# Substitutions in an antibody Fv modelled against the yeast PI-PLC X-box domain

Target sequence: YSKPLNHYFIASSHNTYLLGKQIAETPSVEGYIQVLQQGCRCVEIDIWDGENGPVVCHGFLTSAIPLKTVIRVIKKYAFITSPYPLIISLEINCNKDNQKLASLIMREVLAEQLYFVGTRTDKLPSPRELKHKILLKSK

Starting Fv: VH: EVQLVQSGAEVKKPGASVKVSCKASGYISLDDAIHWVRQAPGQGLEWIGGILLLYGATIYRRKFQGRVTMTADTSTSTVYMELSSLRSEDTAVYYCARKYDYYFDYWGQGTLVTVSS VL: DVQVTQSPSSLSASVGDRVTITCRSSQSPLEVNGISQFSWYLHKPGKAPQLLIYEASNRASGVPDRFSGSGSGTDFTLTISSLQPEDFATYYCMQVTKTGGTFGQGTKVEIK

The target was the PI-PLC X-box domain of *Saccharomyces cerevisiae* 1-phosphatidylinositol 4,5-bisphosphate phosphodiesterase 1. The site comprised a loop bearing Gly59, Phe60 and Leu61, together with nearby strand residues including Trp48, Val55, Ala64 and Pro66. All structures and outcomes below were computed rather than measured, and real binding may differ.

Antibody residues are labelled heavy or light, and all others belong to the target. Numbering is sequential along each chain. Each step modified the parent sequence, meaning the best design up to that point.

## Step 1: heavy Y55F + heavy K99Q + light G100S

Heavy Tyr55 in CDR-H2 lay against Ala64 and Pro66 and shared a backbone hydrogen bond with Glu51. Heavy Lys99 in CDR-H3 contacted Phe60 and Leu61 and bonded to the Phe60 backbone, while light Gly100 in CDR-L3 grazed Phe60.

The variant underperformed in silico and was dropped. It could not be placed reliably on the target, so contacts offered no explanation.

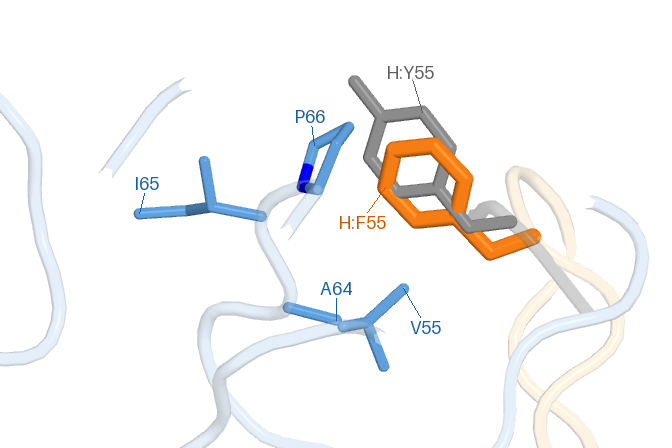
Heavy Y55F near Val55, Ala64 and Pro66, with the old side chain in gray, the new one in orange and target residues in blue. Dashes in these pictures mark polar contacts in a single prediction; only those that persist from model to model count as bonds in the text.

## Step 2: heavy Y55F + heavy A57V + heavy K99Q

The same two heavy-chain changes were joined by one at heavy Ala57 in CDR-H2, which only just reached Asp49, Gly50, Val55, Leu61 and Ala64.

The modelled interface improved slightly, and this became the parent sequence. Heavy Val57 met Val55, Cys57 and Leu61, and heavy Phe55 added Val55 to the tyrosine's contacts. Heavy Gln99 lost Leu61 but kept the bond to Phe60. Comparison with step 1 suggested that valine usefully filled a hydrophobic gap, although the absence of light G100S could also have mattered.

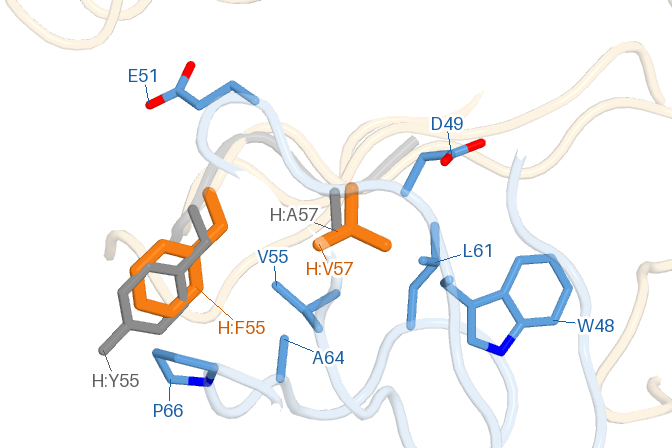
Heavy Y55F + heavy A57V with target Trp48, Glu51, Val55, Leu61, Ala64 and Pro66.

## Step 3: heavy H35W + heavy G56N + heavy V57F + heavy Y102H

Heavy His35 in CDR-H1 and heavy Tyr102 in CDR-H3 both contacted Phe60, and the tyrosine also reached Thr62. Heavy Gly56 skirted Asp49 and Glu51, while heavy Val57 rested on Val55, Cys57 and Leu61.

This set was predicted to be severely damaging, and no dependable binding mode emerged. Larger rings may have crowded Phe60 and Leu61, but no single change could be blamed.

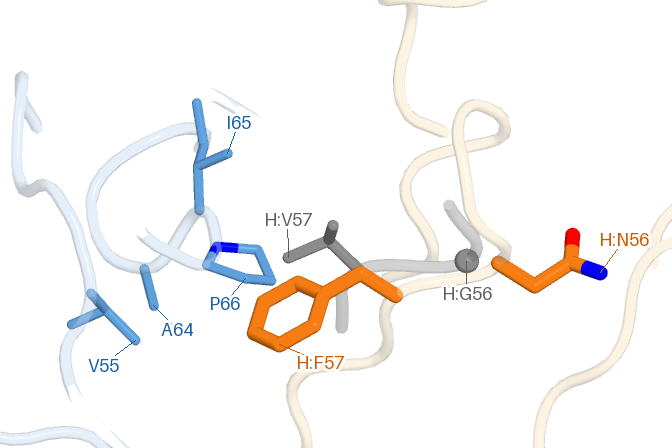
Heavy V57F + heavy G56N with target Val55, Ala64 and Pro66, the old binder overlaid on the new pose.

## Step 4: heavy L53M + light F38L + light T97D + light G100S

Heavy Leu53 in CDR-H2 and light Phe38 in CDR-L1 had no consistent target contact. Light Thr97 and light Gly100 sat at the edge of Phe60.

By the model, the variant was more likely to bind, and all four changes were carried forward. The contacts did not explain this: the new residues added none, heavy Leu52 lost Leu61 and Ser63, and heavy Val57 lost Val55. An indirect effect on loop shape was possible. Light G100S, also present in step 1, was evidently acceptable in this setting.

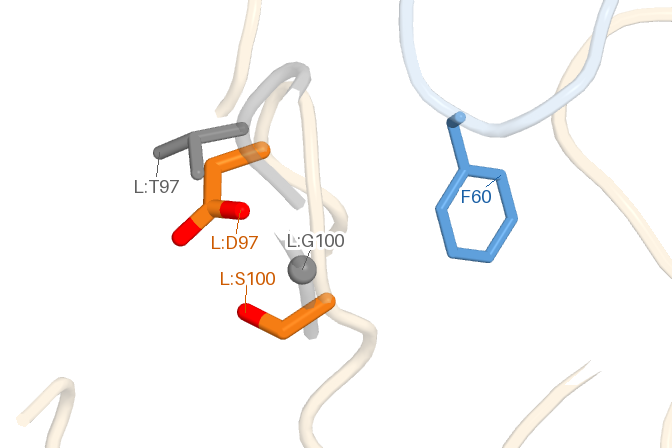
Light T97D + light G100S with target Phe60.

## Step 5: heavy L52M + heavy F55I + heavy V57H + light S100T

Heavy Leu52 touched Ala64, heavy Phe55 covered Val55, Ala64 and Pro66, and heavy Val57 now lay against Trp48 and Leu61. Light Ser100 brushed Phe60.

The modelled interface deteriorated sharply, leaving the position of the Fv uncertain. Removing a ring and placing polar histidine against a hydrophobic surface were plausible causes.

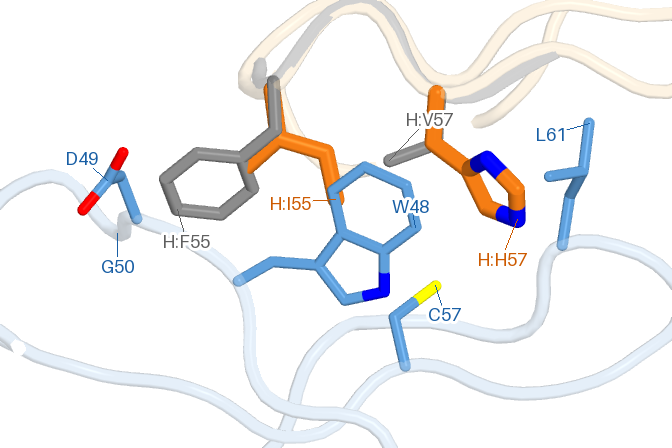
Heavy F55I + heavy V57H with target Trp48, Cys57 and Leu61, the old binder overlaid on the new pose.

## Step 6: heavy A33S + light I35K

Heavy Ala33 in CDR-H1 contacted Leu61, whereas light Ile35 in CDR-L1 had no regular partner on the target.

The pair was predicted to be advantageous and entered the parent sequence. Heavy Ser33 stayed against Leu61 and added a hydrogen bond to its backbone, and heavy Leu52 regained Ser63. Serine supplies a hydroxyl with little extra bulk, making it the likelier contributor. Light Lys35 remained off the interface, although its effect was not tested separately.

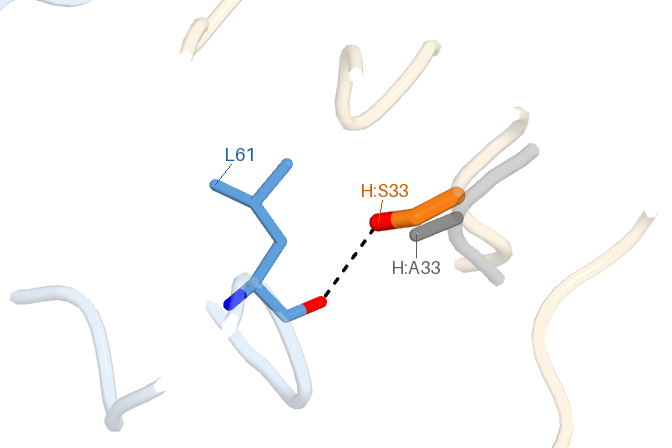
Heavy A33S with target Leu61.

## Step 7: heavy F55Y + heavy V57A + light E31I + light D97T

Three changes restored starting residues, replacing heavy Phe55 over Val55, Ala64 and Pro66, heavy Val57 against Trp48 and Leu61, and light Asp97 near Phe60. Light Glu31 made no lasting contact.

The variant underperformed by a wide margin in silico. Heavy Tyr55 preserved the contacts at its position, but heavy Ala57 scarcely reached the target and heavy Ser33 no longer nestled against Leu61. A hydrogen bond from heavy Tyr102 to His58 did not compensate. Looser packing around Leu61 was a likely cause, though the light-chain changes may have contributed.

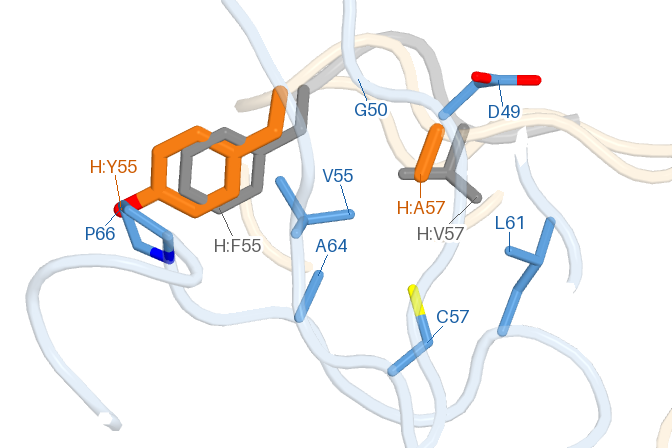
Heavy F55Y + heavy V57A with target Val55, Cys57, Leu61, Ala64 and Pro66.

## Step 8: light P29T + light V32S

Neither light Pro29 nor light Val32, both in CDR-L1, engaged the target consistently.

The changes were predicted to be tolerated, without clear benefit, and were not kept. Both new residues stayed outside the interface, which probably explained the neutral result. Light Lys98 gained a salt bridge with Glu44 to no evident advantage.

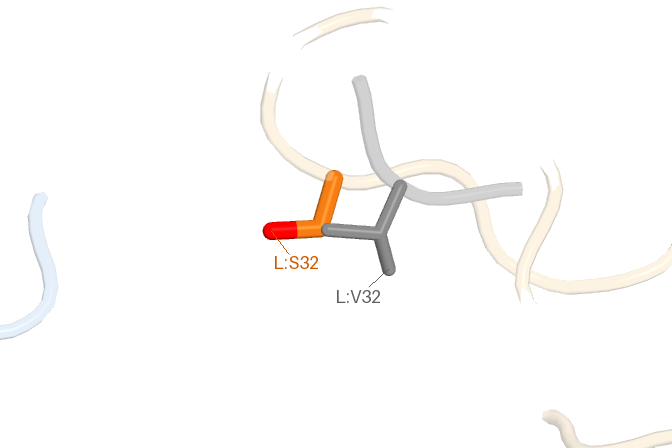
Light V32S, with no target residue near enough to be drawn.

## Step 9: heavy F55N + light N58S + light D97T

Heavy Phe55 spanned Val55, Ala64 and Pro66 while its backbone bonded to Glu51. Light Asn58 in CDR-L2 had no stable contact, and light Asp97 grazed Phe60.

The model made this variant far less likely to bind and gave it no trustworthy placement. Small, polar asparagine was probably a poor match for the hydrophobic patch. However, light D97T, shared with step 7, could also have been responsible.

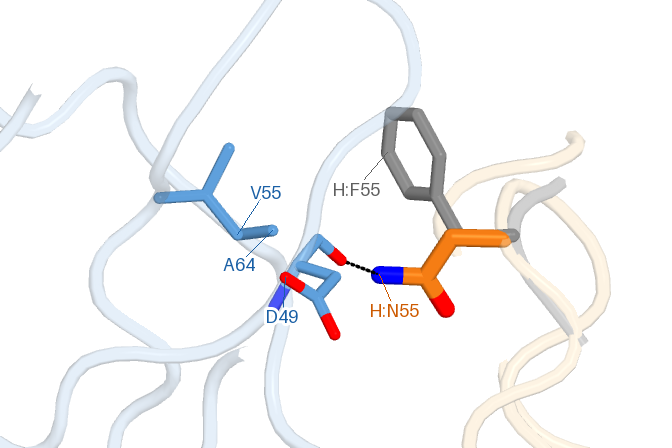
Heavy F55N with target Asp49, Val55 and Ala64, the old binder overlaid on the new pose.

## Step 10: heavy D31Y + heavy S33V + heavy F55N + heavy V57A

Heavy Ser33 and heavy Val57 both met Leu61, and heavy Phe55 covered the patch around Ala64. Heavy Asp31 lacked a steady partner.

A large deterioration of the modelled interface followed, and the new contacts were too uncertain to interpret. Losing the serine hydroxyl together with two hydrophobic side chains may have removed too much support.

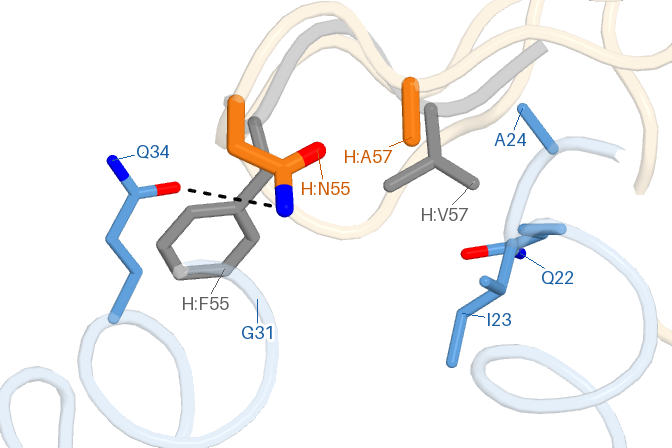
Heavy F55N + heavy V57A with target Gln22, Ile23 and Gln34, the old binder overlaid on the new pose.

## Step 11: heavy Q99L + heavy F104M + light S100M

All three positions bordered Phe60. Heavy Gln99 bonded to its backbone, heavy Phe104 in CDR-H3 pressed against it, and light Ser100 touched it lightly.

The combination was predicted to be damaging. Heavy Leu99, heavy Met104 and light Met94 all contacted Phe60, but the glutamine's hydrogen bond was gone. Heavy Tyr102 also lost Phe60, and light Lys98 lost Gly59. Aliphatic contact apparently could not replace the original polar and aromatic arrangement.

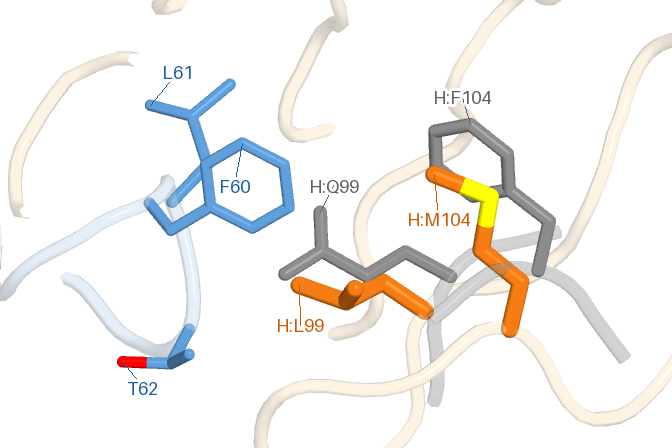
Heavy Q99L + heavy F104M with target Phe60, Leu61 and Thr62.

## Step 12: heavy F55Y + light K98N

Heavy Phe55 lay over Val55, Ala64 and Pro66. Light Lys98 in CDR-L3 touched Gly59, shared a backbone hydrogen bond with Phe60 and sat near the like-charged Lys139.

The variant performed about as well as the parent sequence in silico and was not adopted. Heavy Tyr55 and light Asn98 kept the packing and backbone bonds, the like-charge pairing disappeared, and heavy Val57 gained Cys57. This suggested that either ring suited heavy position 55 and that light position 98 acted largely through its backbone.

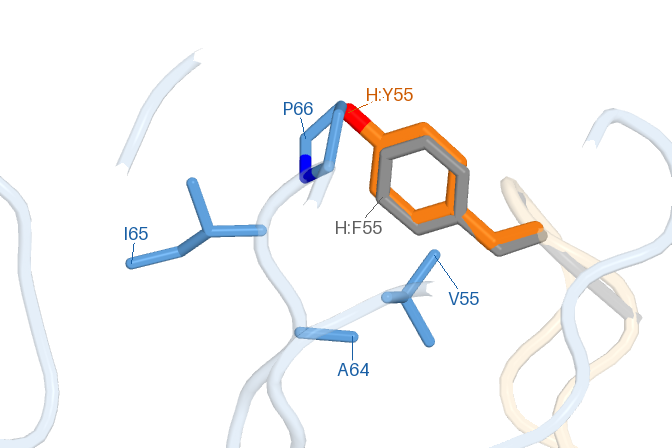
Heavy F55Y with target Val55, Ala64, Ile65 and Pro66.

## Step 13: heavy Y102S + heavy F104W

Heavy Tyr102 and heavy Phe104 both lay against Phe60, with the tyrosine extending to Thr62.

Binding became much less likely, by the model. Heavy Trp104 still met Phe60, but heavy Ser102 lost steady contact. Packing also lapsed between heavy Ser33 and Leu61, heavy Leu52 and Ser63, and heavy Val57 and Trp48, although light Leu30 gained Gly59. Shrinking one wall of the pocket while enlarging another may have shifted the target.

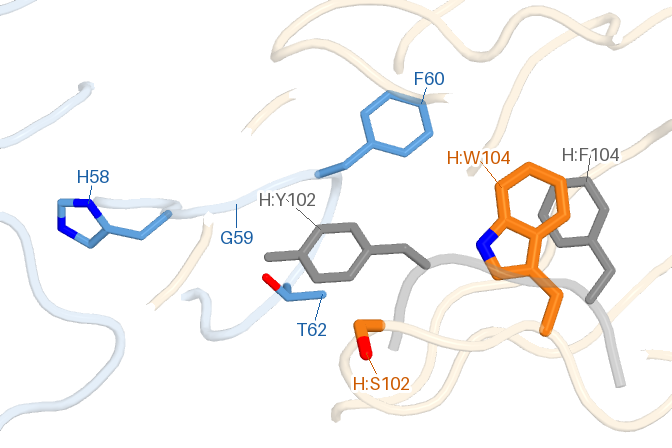
Heavy Y102S + heavy F104W with target His58, Gly59, Phe60 and Thr62.

## Step 14: heavy I59W + light G101E

Heavy Ile59 in CDR-H2 bridged Trp48, Phe60 and Leu61, and light Gly101 in CDR-L3 just reached Phe60.

The pair underperformed severely in silico, with no credible docking geometry. Tryptophan may have been too large for this central position, or glutamate may have brought unwelcome bulk and charge near Phe60.

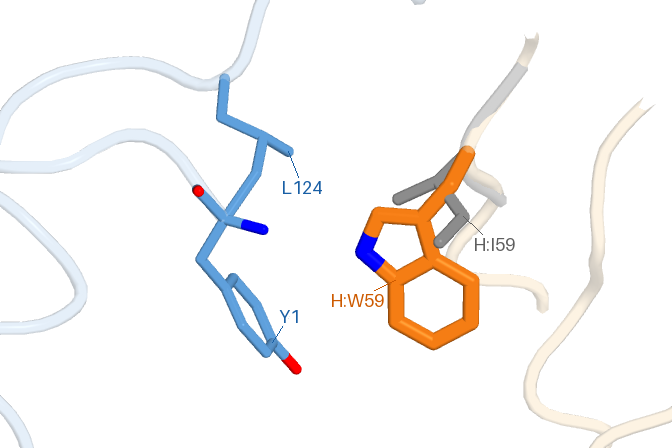
Heavy I59W with target Tyr1 and Leu124, the old binder overlaid on the new pose.

## Step 15: heavy S33M + heavy F55L + heavy V57Y + light D97V

Heavy Ser33 bonded to the Leu61 backbone, heavy Phe55 covered the Ala64 patch, and heavy Val57 contacted Trp48 and Leu61. Light Asp97 was marginal to Phe60.

These changes were predicted to be strongly damaging, and the complex could not be modelled with confidence. Crowding around Leu61 and loss of the serine hydrogen bond were possible reasons.

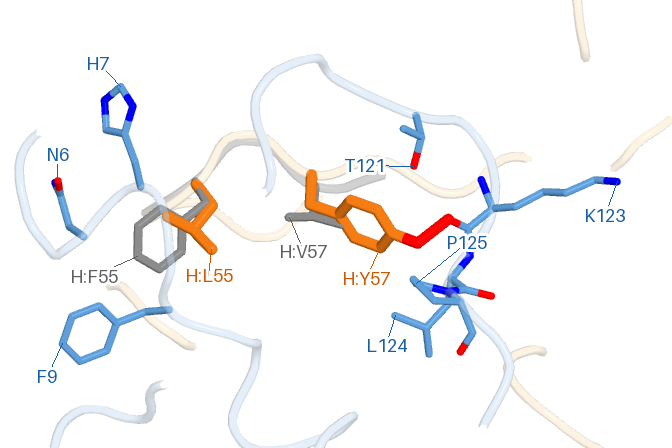
Heavy V57Y + heavy F55L with target His7, Phe9 and Leu124, the old binder overlaid on the new pose.

## Final design

The best sequence came from step 6: VH: EVQLVQSGAEVKKPGASVKVSCKASGYISLDDSIHWVRQAPGQGLEWIGGILMLFGVTIYRRKFQGRVTMTADTSTSTVYMELSSLRSEDTAVYYCARQYDYYFDYWGQGTLVTVSS VL: DVQVTQSPSSLSASVGDRVTITCRSSQSPLEVNGKSQLSWYLHKPGKAPQLLIYEASNRASGVPDRFSGSGSGTDFTLTISSLQPEDFATYYCMQVDKTSGTFGQGTKVEIK

It carried heavy A33S + L53M + Y55F + A57V + K99Q and light I35K + F38L + T97D + G100S. It far outperformed the starting Fv in silico, and its interface was predicted with moderate confidence.

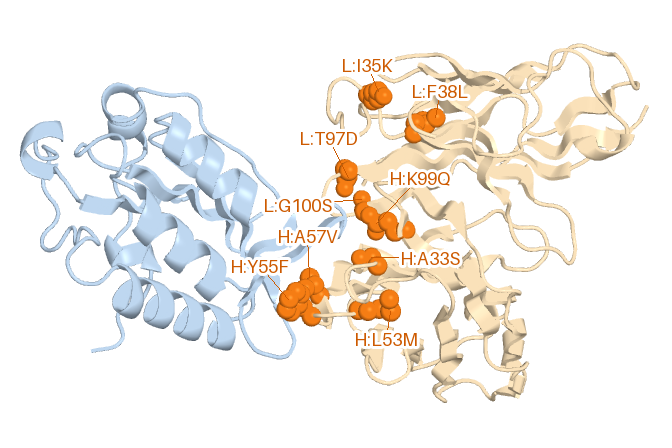
The whole final complex, with the target in pale blue, the binder in pale orange and side chains that differ from the start as orange spheres.

## What the predictions favored

The predictions favored a largely aromatic pocket for Phe60, formed by heavy His35, Trp47, Tyr102 and Phe104 with light Val96. Around Leu61 and Trp48 they favored medium-sized, branched hydrophobic residues, namely heavy Val57 and heavy Ile59. Phenylalanine or tyrosine at heavy position 55 suited the patch of Val55, Ala64 and Pro66.

The favored hydrogen bonds went to the target backbone, from the side chains of heavy Ser33 and heavy Gln99 and the main chain at heavy position 55 and light position 98. A positive charge at the latter appeared dispensable.

Combinations to avoid, by the model, were those that removed the ring at heavy position 55, replaced the aromatic residues around Phe60, shrank or enlarged heavy Val57, or added bulk at heavy Ser33 or heavy Ile59. Because every step combined changes, these preferences for individual positions remained inferences.